# Shaping a minibinder against a DUF177 protein

The starting design is an 83-residue minibinder that meets its target with two helices. The target is a DUF177 domain-containing protein from Arcobacter sp. FWKO B, and the sequence shown may be just one domain of it.

Target: MQIEFKKVPFNKKNFQIDYNLVKFEGTFCKMSQELAKIEATISGKLNIICSRCGKNIDLDINESIELLVSDGVYTPDNESDIDVIEVYGGSIDFEEILNSELESIQSDYHICDECVNDNQVLEKEF

Starting binder: NKKILNRLYHKFKAKIDFELRPIRKQARRAENRYKYFAQNGSKKQIKEAFKEYIEVLKEYQKLEKEKFDAMYKKLREIKKLLQ

Helix 1 of the binder makes most of the contacts. Near its start, Asn6 hydrogen-bonds to the target's backbone, while His10, Lys13 and Asp17 gather around the target's Tyr109. Next comes a basic stretch, where Arg21, Arg24, Lys25, Arg29 and Arg33 form salt bridges with an acidic surface made of the target's Glu63, Asp83, Glu86, Glu101 and Asp108. Beyond it, the binder's Tyr36 and Phe37 rest against the target's Tyr88 and Val73. From helix 2, Tyr72 and Leu75 meet the target's last residue, Phe126.

Nothing here has been measured: the structures are predictions, and every statement about binding is inferred from them. Each round makes one swap in the baseline, the best design up to that point, and compares the result with it.

## Round 1: A30R

What happens when Ala30, in helix 1 of the binder, becomes arginine? Predicted affinity rises, and A30R enters the baseline.

Alanine has no consistent contact with the target, and the longer arginine just brushes the target's Glu86. Elsewhere, the binder's Lys2 reaches the target's Asn119, Arg33 leaves the target's Tyr88, and Asp17 comes up against the target's like-charged Asp108. Extra positive charge near an acidic surface may help, though so faint a contact does not fully explain the gain.

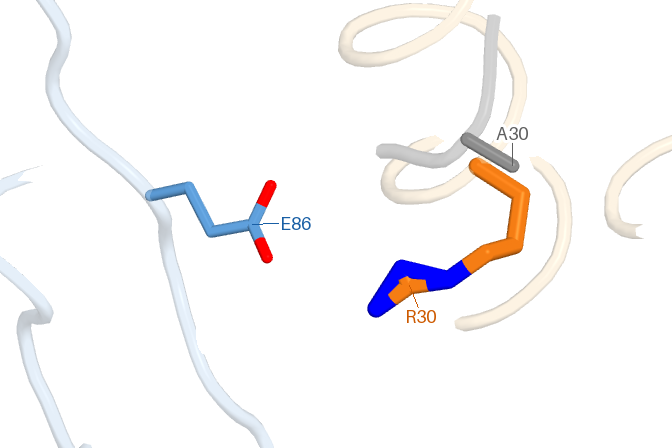
Close-up of A30R beside the target's Glu86, with the old side chain in gray, the new one in orange and target residues in blue. Dashes in these pictures mark polar contacts in a single prediction; the discussion ignores those that don't recur across predictions.

## Round 2: F37L

How does leucine compare with the binder's Phe37? F37L leaves predicted affinity about level, so the baseline stands.

Leucine lies against the target's Val73 as phenylalanine does, and the binder's Arg33 now touches that valine too. The salt bridge from the binder's Arg28 to the target's Glu103 disappears at no evident cost. An aromatic ring seems unnecessary for this small nonpolar contact.

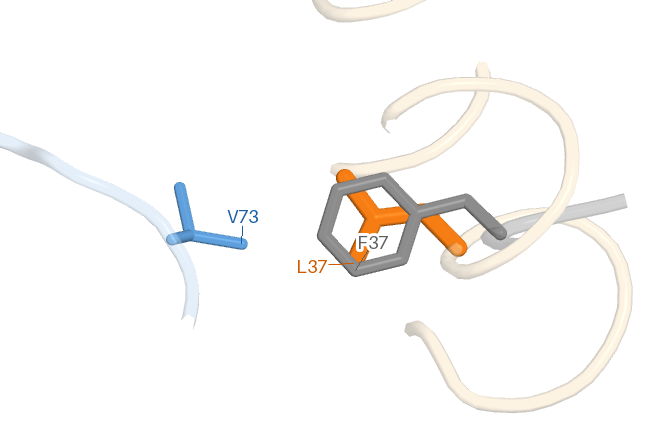
Close-up of F37L with the target's Val73.

## Round 3: R29Y

What does tyrosine do in place of the binder's Arg29? The predicted effect of R29Y is negative, and arginine stays.

Arg29 forms salt bridges with the target's Asp83 and Glu101 while leaning on Ile85. Tyrosine still touches Asp83 and Ile85, but has no charge to pair with the acids, which is the likely cost. The binder also loses Arg28's bridge to the target's Glu103, and its Lys79 gains a hydrogen bond to the backbone of the target's Phe126.

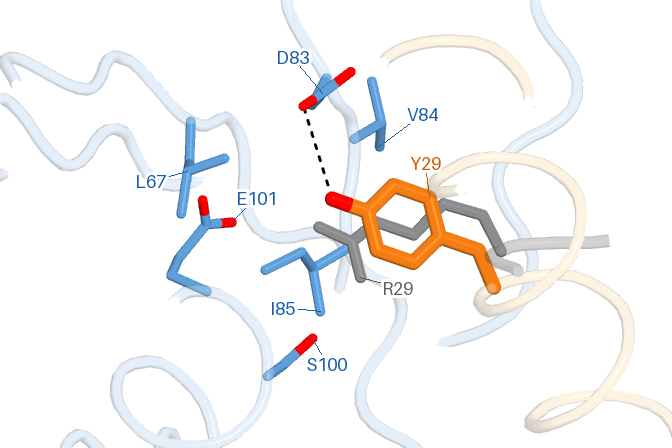
Close-up of R29Y among the target's Leu67, Asp83, Val84, Ile85, Ser100 and Glu101.

## Round 4: R76H

How does the design respond when Arg76, in helix 2, becomes histidine? Predicted affinity holds roughly steady, and R76H is set aside.

The binder's arginine lies along the target's Phe126, whereas the shorter histidine only grazes it. No other contact changes, which suggests that this one contributes little.

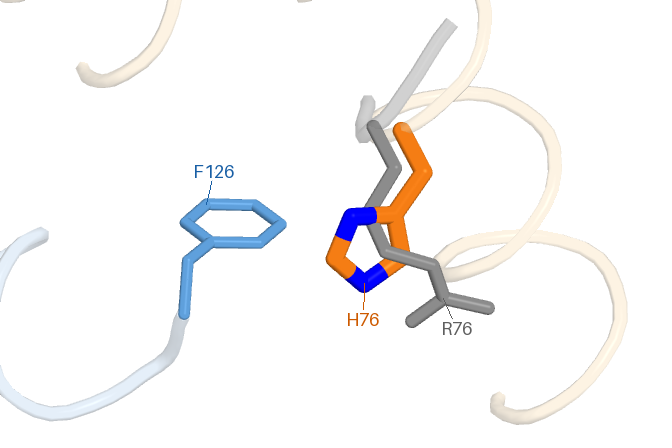
Close-up of R76H with the target's Phe126.

## Round 5: F37V

What comes of putting valine at the binder's position 37? The predicted effect of F37V is neutral, and Phe37 remains.

Valine is too short to keep phenylalanine's contact with the target's Val73. As with leucine, the binder's Arg33 picks up a contact there and may compensate. Together, the two swaps suggest that side-chain size matters little at this edge of the interface.

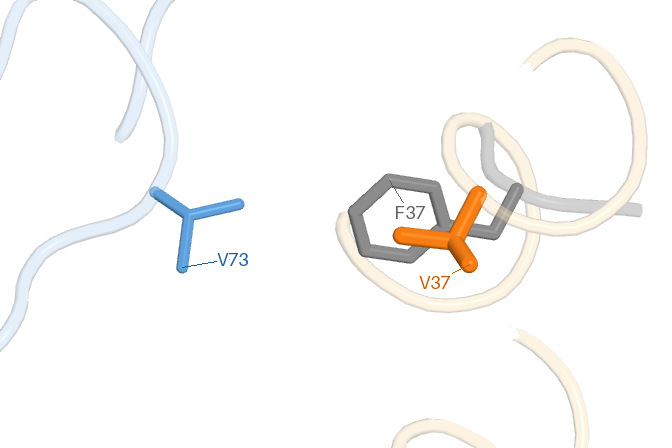
Close-up of F37V with the target's Val73.

## Round 6: R7M

What if the binder's Arg7, early in helix 1, becomes methionine? R7M makes no appreciable difference to predicted affinity, and the baseline is unchanged.

Both side chains merely skim the target's Val116. With so little contact, trading a charged tip for a nonpolar one apparently has little to gain or lose.

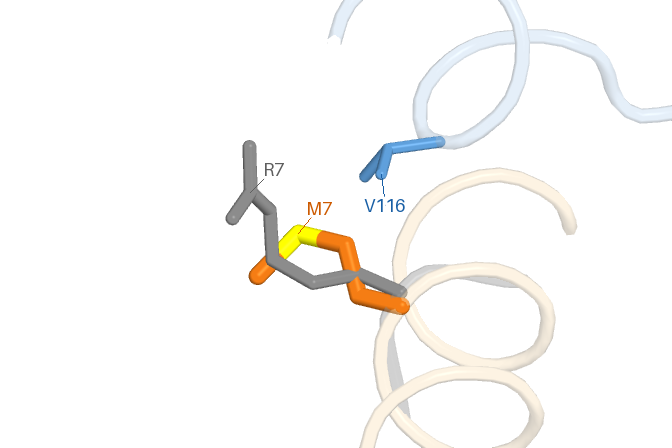
Close-up of R7M with the target's Val116.

## Round 7: R33I

How does isoleucine fare in place of the binder's Arg33? Predicted affinity falls sharply, and R33I is dropped.

The salt bridge from Arg33 to the target's Glu86 is gone, and isoleucine sits against the target's Tyr88 instead. The binder's neighbouring residues adjust: Arg30 takes up Glu86, and Phe37 moves from Val73 to Tyr88. Since the replacement bridge does not rescue the design, it probably matters which position supplies the charge.

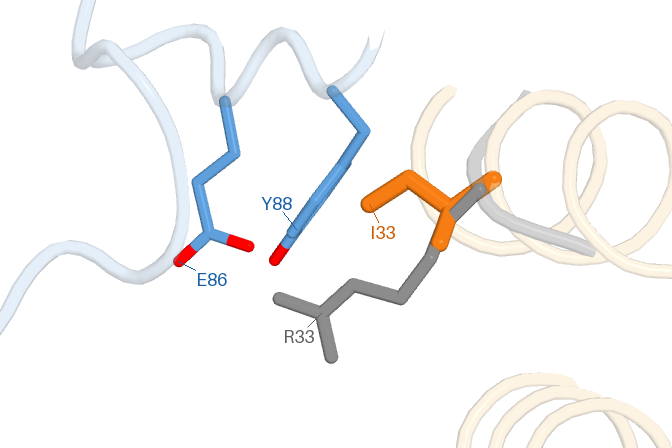
Close-up of R33I with the target's Glu86 and Tyr88, the earlier binder overlaid on the new pose.

## Round 8: Y36R

What follows when the binder's Tyr36 becomes arginine? Y36R has a negative predicted effect, so tyrosine is retained.

Arginine still reaches the target's Tyr88, but a flexible, charged side chain may fit that ring less well than another aromatic ring does. Farther away, the binder's His10 loses its snug fit against the target's Tyr109, and Arg28 parts from the target's Glu103. Even on an acidic target, extra positive charge does not help everywhere.

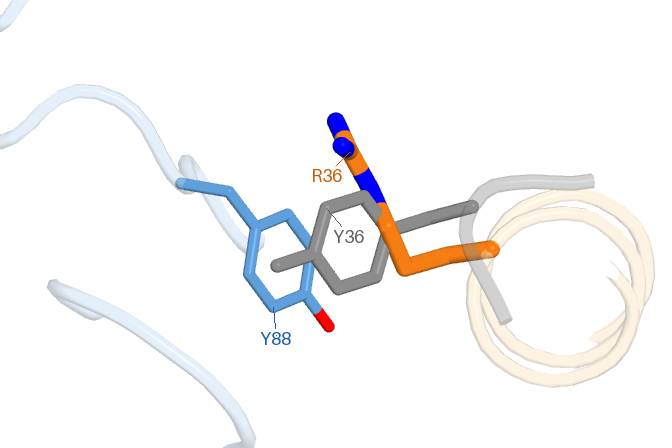
Close-up of Y36R with the target's Tyr88.

## Round 9: R33F

What does phenylalanine bring to the binder's position 33? With R33F, predicted affinity falls, and the baseline keeps Arg33.

The salt bridge to the target's Glu86 is lost, the ring finds no lasting partner, and the binder docks in another arrangement. Both a branched and an aromatic nonpolar residue do worse here, which points to a need for arginine's charge and reach.

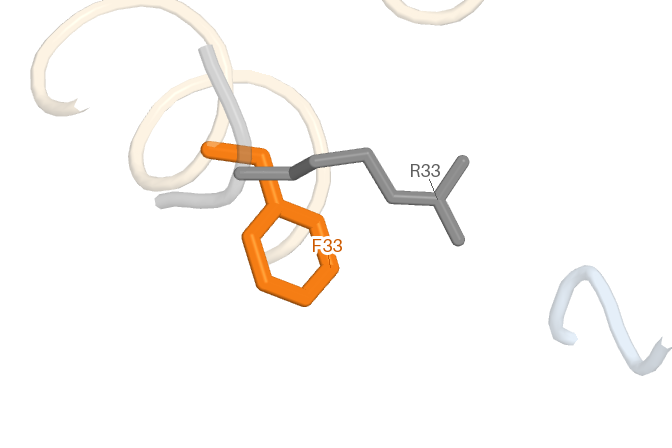
Close-up of R33F, with the earlier binder overlaid on the new pose.

## Round 10: A14M

What changes when the binder's Ala14 grows into methionine? Predicted affinity stays about where it is, and A14M is not carried forward.

Alanine only just reaches the target's Tyr109, while methionine settles against both Tyr109 and Ile111. At the same time, the binder's His10 stops resting on Tyr109. The two side chains may be competing for the same surface, so that the gain and loss cancel.

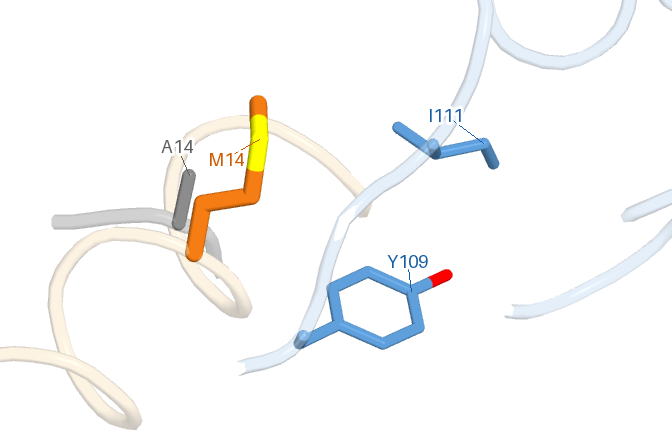
Close-up of A14M with the target's Tyr109 and Ile111.

## Round 11: K3Y

How does tyrosine serve in place of Lys3, near the binder's N-terminus? The predicted effect of K3Y is negligible, and Lys3 stays.

Lysine makes only glancing contact with the target's Asn119. Tyrosine lies against the target's Asn117 and hydrogen-bonds to it, while its backbone bonds to Asn119. The binder's Lys2 gains a salt bridge to the target's Glu123, and Arg28 loses its bridge to Glu103. Exposed polar contacts often add little because water makes similar bonds, which may be the case here.

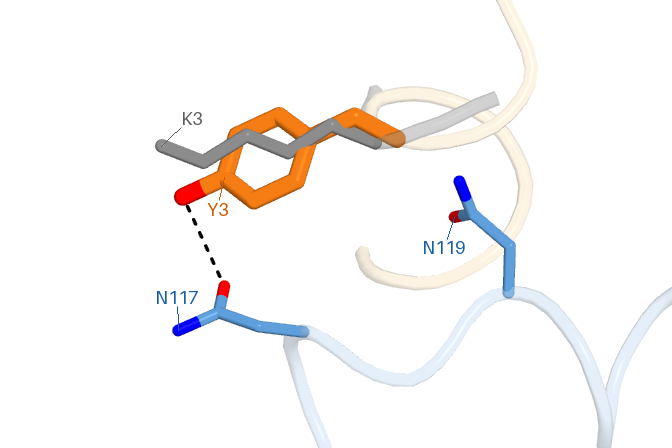
Close-up of K3Y with the target's Asn117 and Asn119.

## Round 12: Y9W

What happens when the binder's Tyr9 becomes tryptophan? The predicted effect is positive, and Y9W joins A30R in the baseline.

Tyrosine rests on the target's Val121 and Leu122. Tryptophan keeps Leu122 and trades Val121 for Tyr109, so its broader ring plausibly spans the nonpolar surface between these target loops better. The binder's Lys79 also gains a hydrogen bond to the backbone of the target's Phe126, while Lys2 lets go of the target's Asn119.

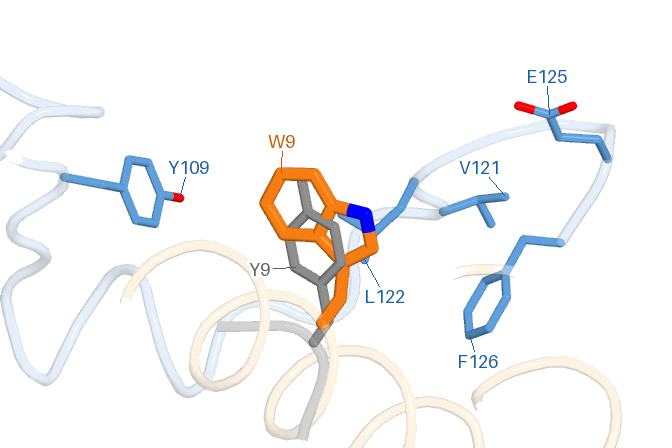
Close-up of Y9W among the target's Tyr109, Val121, Leu122, Glu125 and Phe126.

## Round 13: R7I

What does isoleucine do at the binder's position 7? Predicted affinity neither rises nor falls noticeably, so R7I is left out.

In this baseline, Arg7 lightly touches the target's Val116 and Asn117, and isoleucine keeps only the faint contact with Val116. As with methionine, the result suggests a peripheral position that does not need its charge.

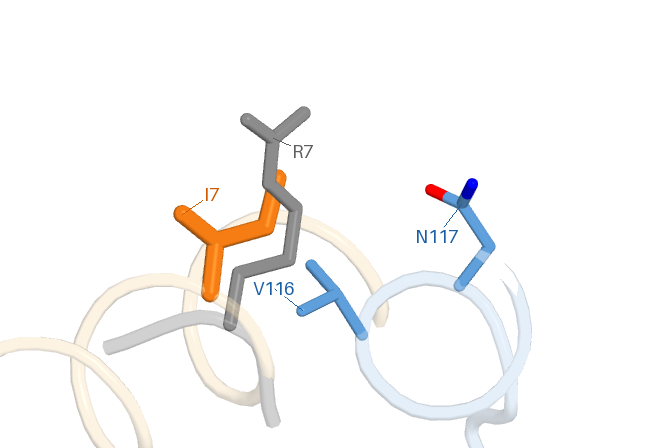
Close-up of R7I with the target's Val116 and Asn117.

## Round 14: L75E

How does the design take glutamate in place of Leu75, in helix 2? Predicted affinity falls with L75E, and leucine is kept.

The binder's leucine presses against the target's Phe126, but glutamate hardly reaches it. The binder's Leu5 also leaves Phe126 for Leu122, and His10 and Arg21 lose contact with the target's Val116 and Ile105, respectively. A carboxylate is a poor partner for a phenyl ring, and probably loosens this nonpolar cluster.

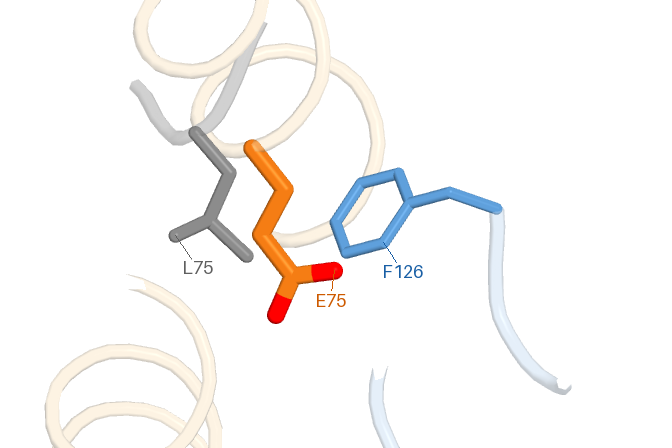
Close-up of L75E with the target's Phe126.

## Round 15: K25Y

What results when the binder's Lys25 becomes tyrosine? The predicted effect is strongly negative, and K25Y goes no further.

Lysine forms salt bridges with the target's Asp83 and Glu101 and touches Ser104. Tyrosine fits against Leu67, Asp83, Ile85 and Glu101 and hydrogen-bonds to Glu101, but cannot balance the acids' charge. The binder shifts, with its Trp9 moving from the target's Leu122 toward Ile111 and Val116, and its Leu5 leaving the target's Phe126. As at position 29, an aromatic contact appears to be a poor substitute for charge pairing in this pocket.

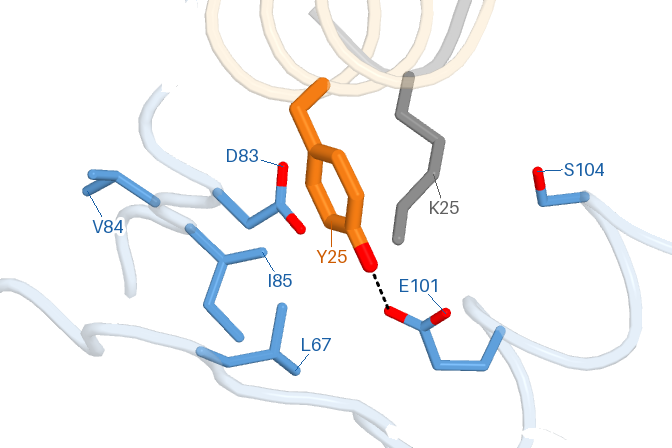
Close-up of K25Y among the target's Leu67, Asp83, Val84, Ile85, Glu101 and Ser104.

## Round 16: D17M

What if methionine replaces the binder's Asp17? Predicted affinity rises, and D17M is added to the baseline.

Aspartate hydrogen-bonds to the backbone of the target's Tyr109, but also holds its negative charge close to the target's Asp108. Methionine gives up the hydrogen bond and stays in contact with both residues. Relief from repulsion likely outweighs the lost bond. Nearby, the binder's Arg24 gains a hydrogen bond to the target's Ser107, while His10 loses touch with the target's Val116.

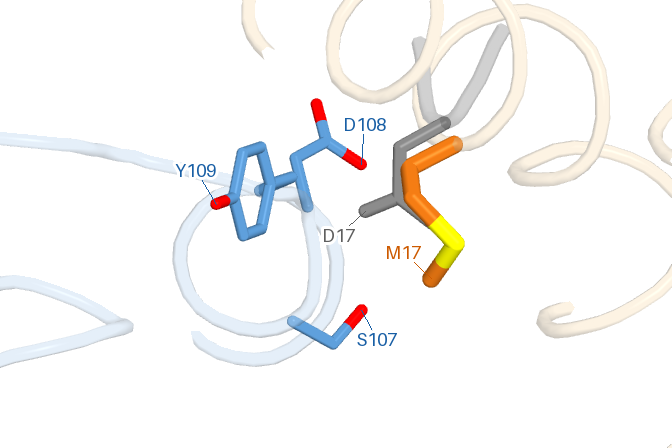
Close-up of D17M with the target's Ser107, Asp108 and Tyr109.

## Round 17: Y36N

How does asparagine do in place of the binder's Tyr36? Y36N brings a steep fall in predicted affinity, and the baseline stands.

The short, polar side chain loses the target's Tyr88 without finding another partner, and the binder adopts a different placement. Arginine, which keeps that contact, costs less in round 8. Both results fit the idea that this position needs enough bulk to reach Tyr88, preferably as a ring.

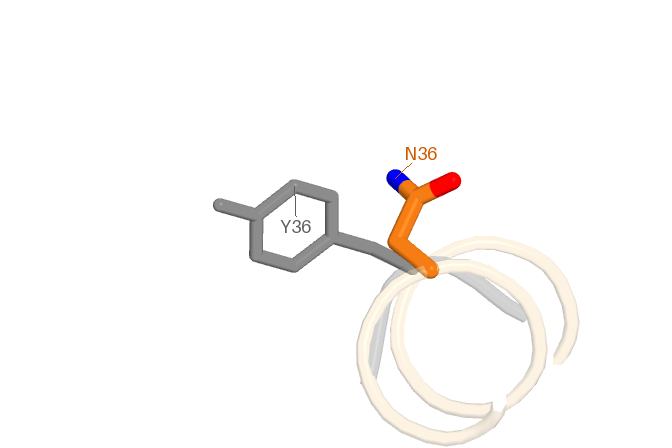
Close-up of Y36N, with the earlier binder overlaid on the new pose.

## Round 18: W9Q

What happens when the binder's Trp9 becomes glutamine? The predicted effect of W9Q is large and negative, so tryptophan stays.

In this baseline, Trp9 only grazes the target's Tyr109. Glutamine holds no consistent contact, and the binder sits differently on the target. The loss of so light a touch does not explain the size of the drop. Still, the order of tryptophan, then tyrosine, with glutamine apparently well behind, suggests that a large ring helps seat this end of the helix.

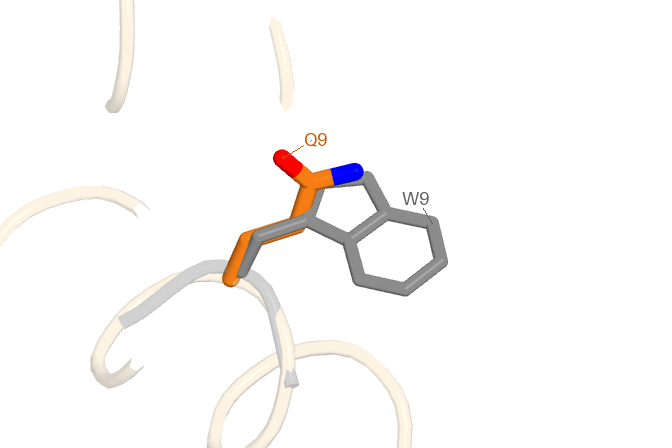
Close-up of W9Q, with the earlier binder overlaid on the new pose.

## The resulting design

The best design overall is the one from round 16, carrying Y9W+D17M+A30R. Its predicted affinity is far above that of the start, and its interface is modelled with confidence.

Final binder: NKKILNRLWHKFKAKIMFELRPIRKQARRRENRYKYFAQNGSKKQIKEAFKEYIEVLKEYQKLEKEKFDAMYKKLREIKKLLQ

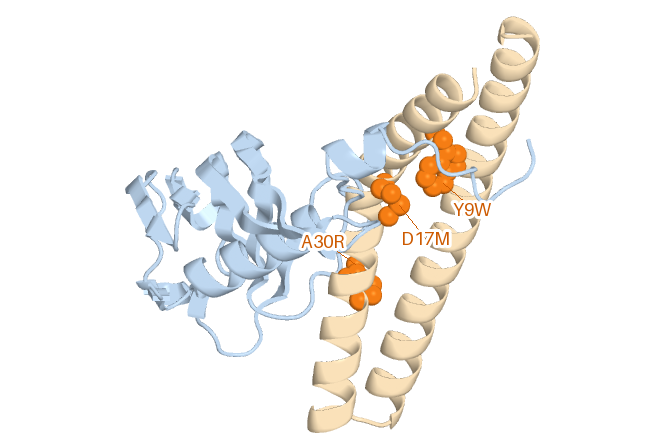
The whole final complex, with the target in pale blue, the binder in pale orange and the side chains that differ from the start as orange spheres.

## What this target wants from a binder

The predictions favor long, positively charged side chains along the middle of helix 1. The binder's Lys25 and Arg29 pair with the target's Asp83 and Glu101, and Arg33 pairs with Glu86. Arginine is also favored over alanine at position 30, although it makes little direct contact. The binder's Arg21 and Arg24 pair with the target's Asp108 in the final model, but no swap tests them.

Around this charged core, the predictions favor aromatic and nonpolar residues: tryptophan at binder position 9, methionine at 17 beside the target's Asp108 and Tyr109, tyrosine at 36 against Tyr88, and leucine at 75 against Phe126. Binder positions 3, 7, 14, 37 and 76 tolerate the swaps tried, with no predicted gain.

The predictions argue against uncharged replacements at binder positions 25, 29 and 33, even when they make new contacts. They also disfavor an acid beside the target's Asp108 or Phe126, and polar or charged substitutes for the binder's rings at positions 9 and 36.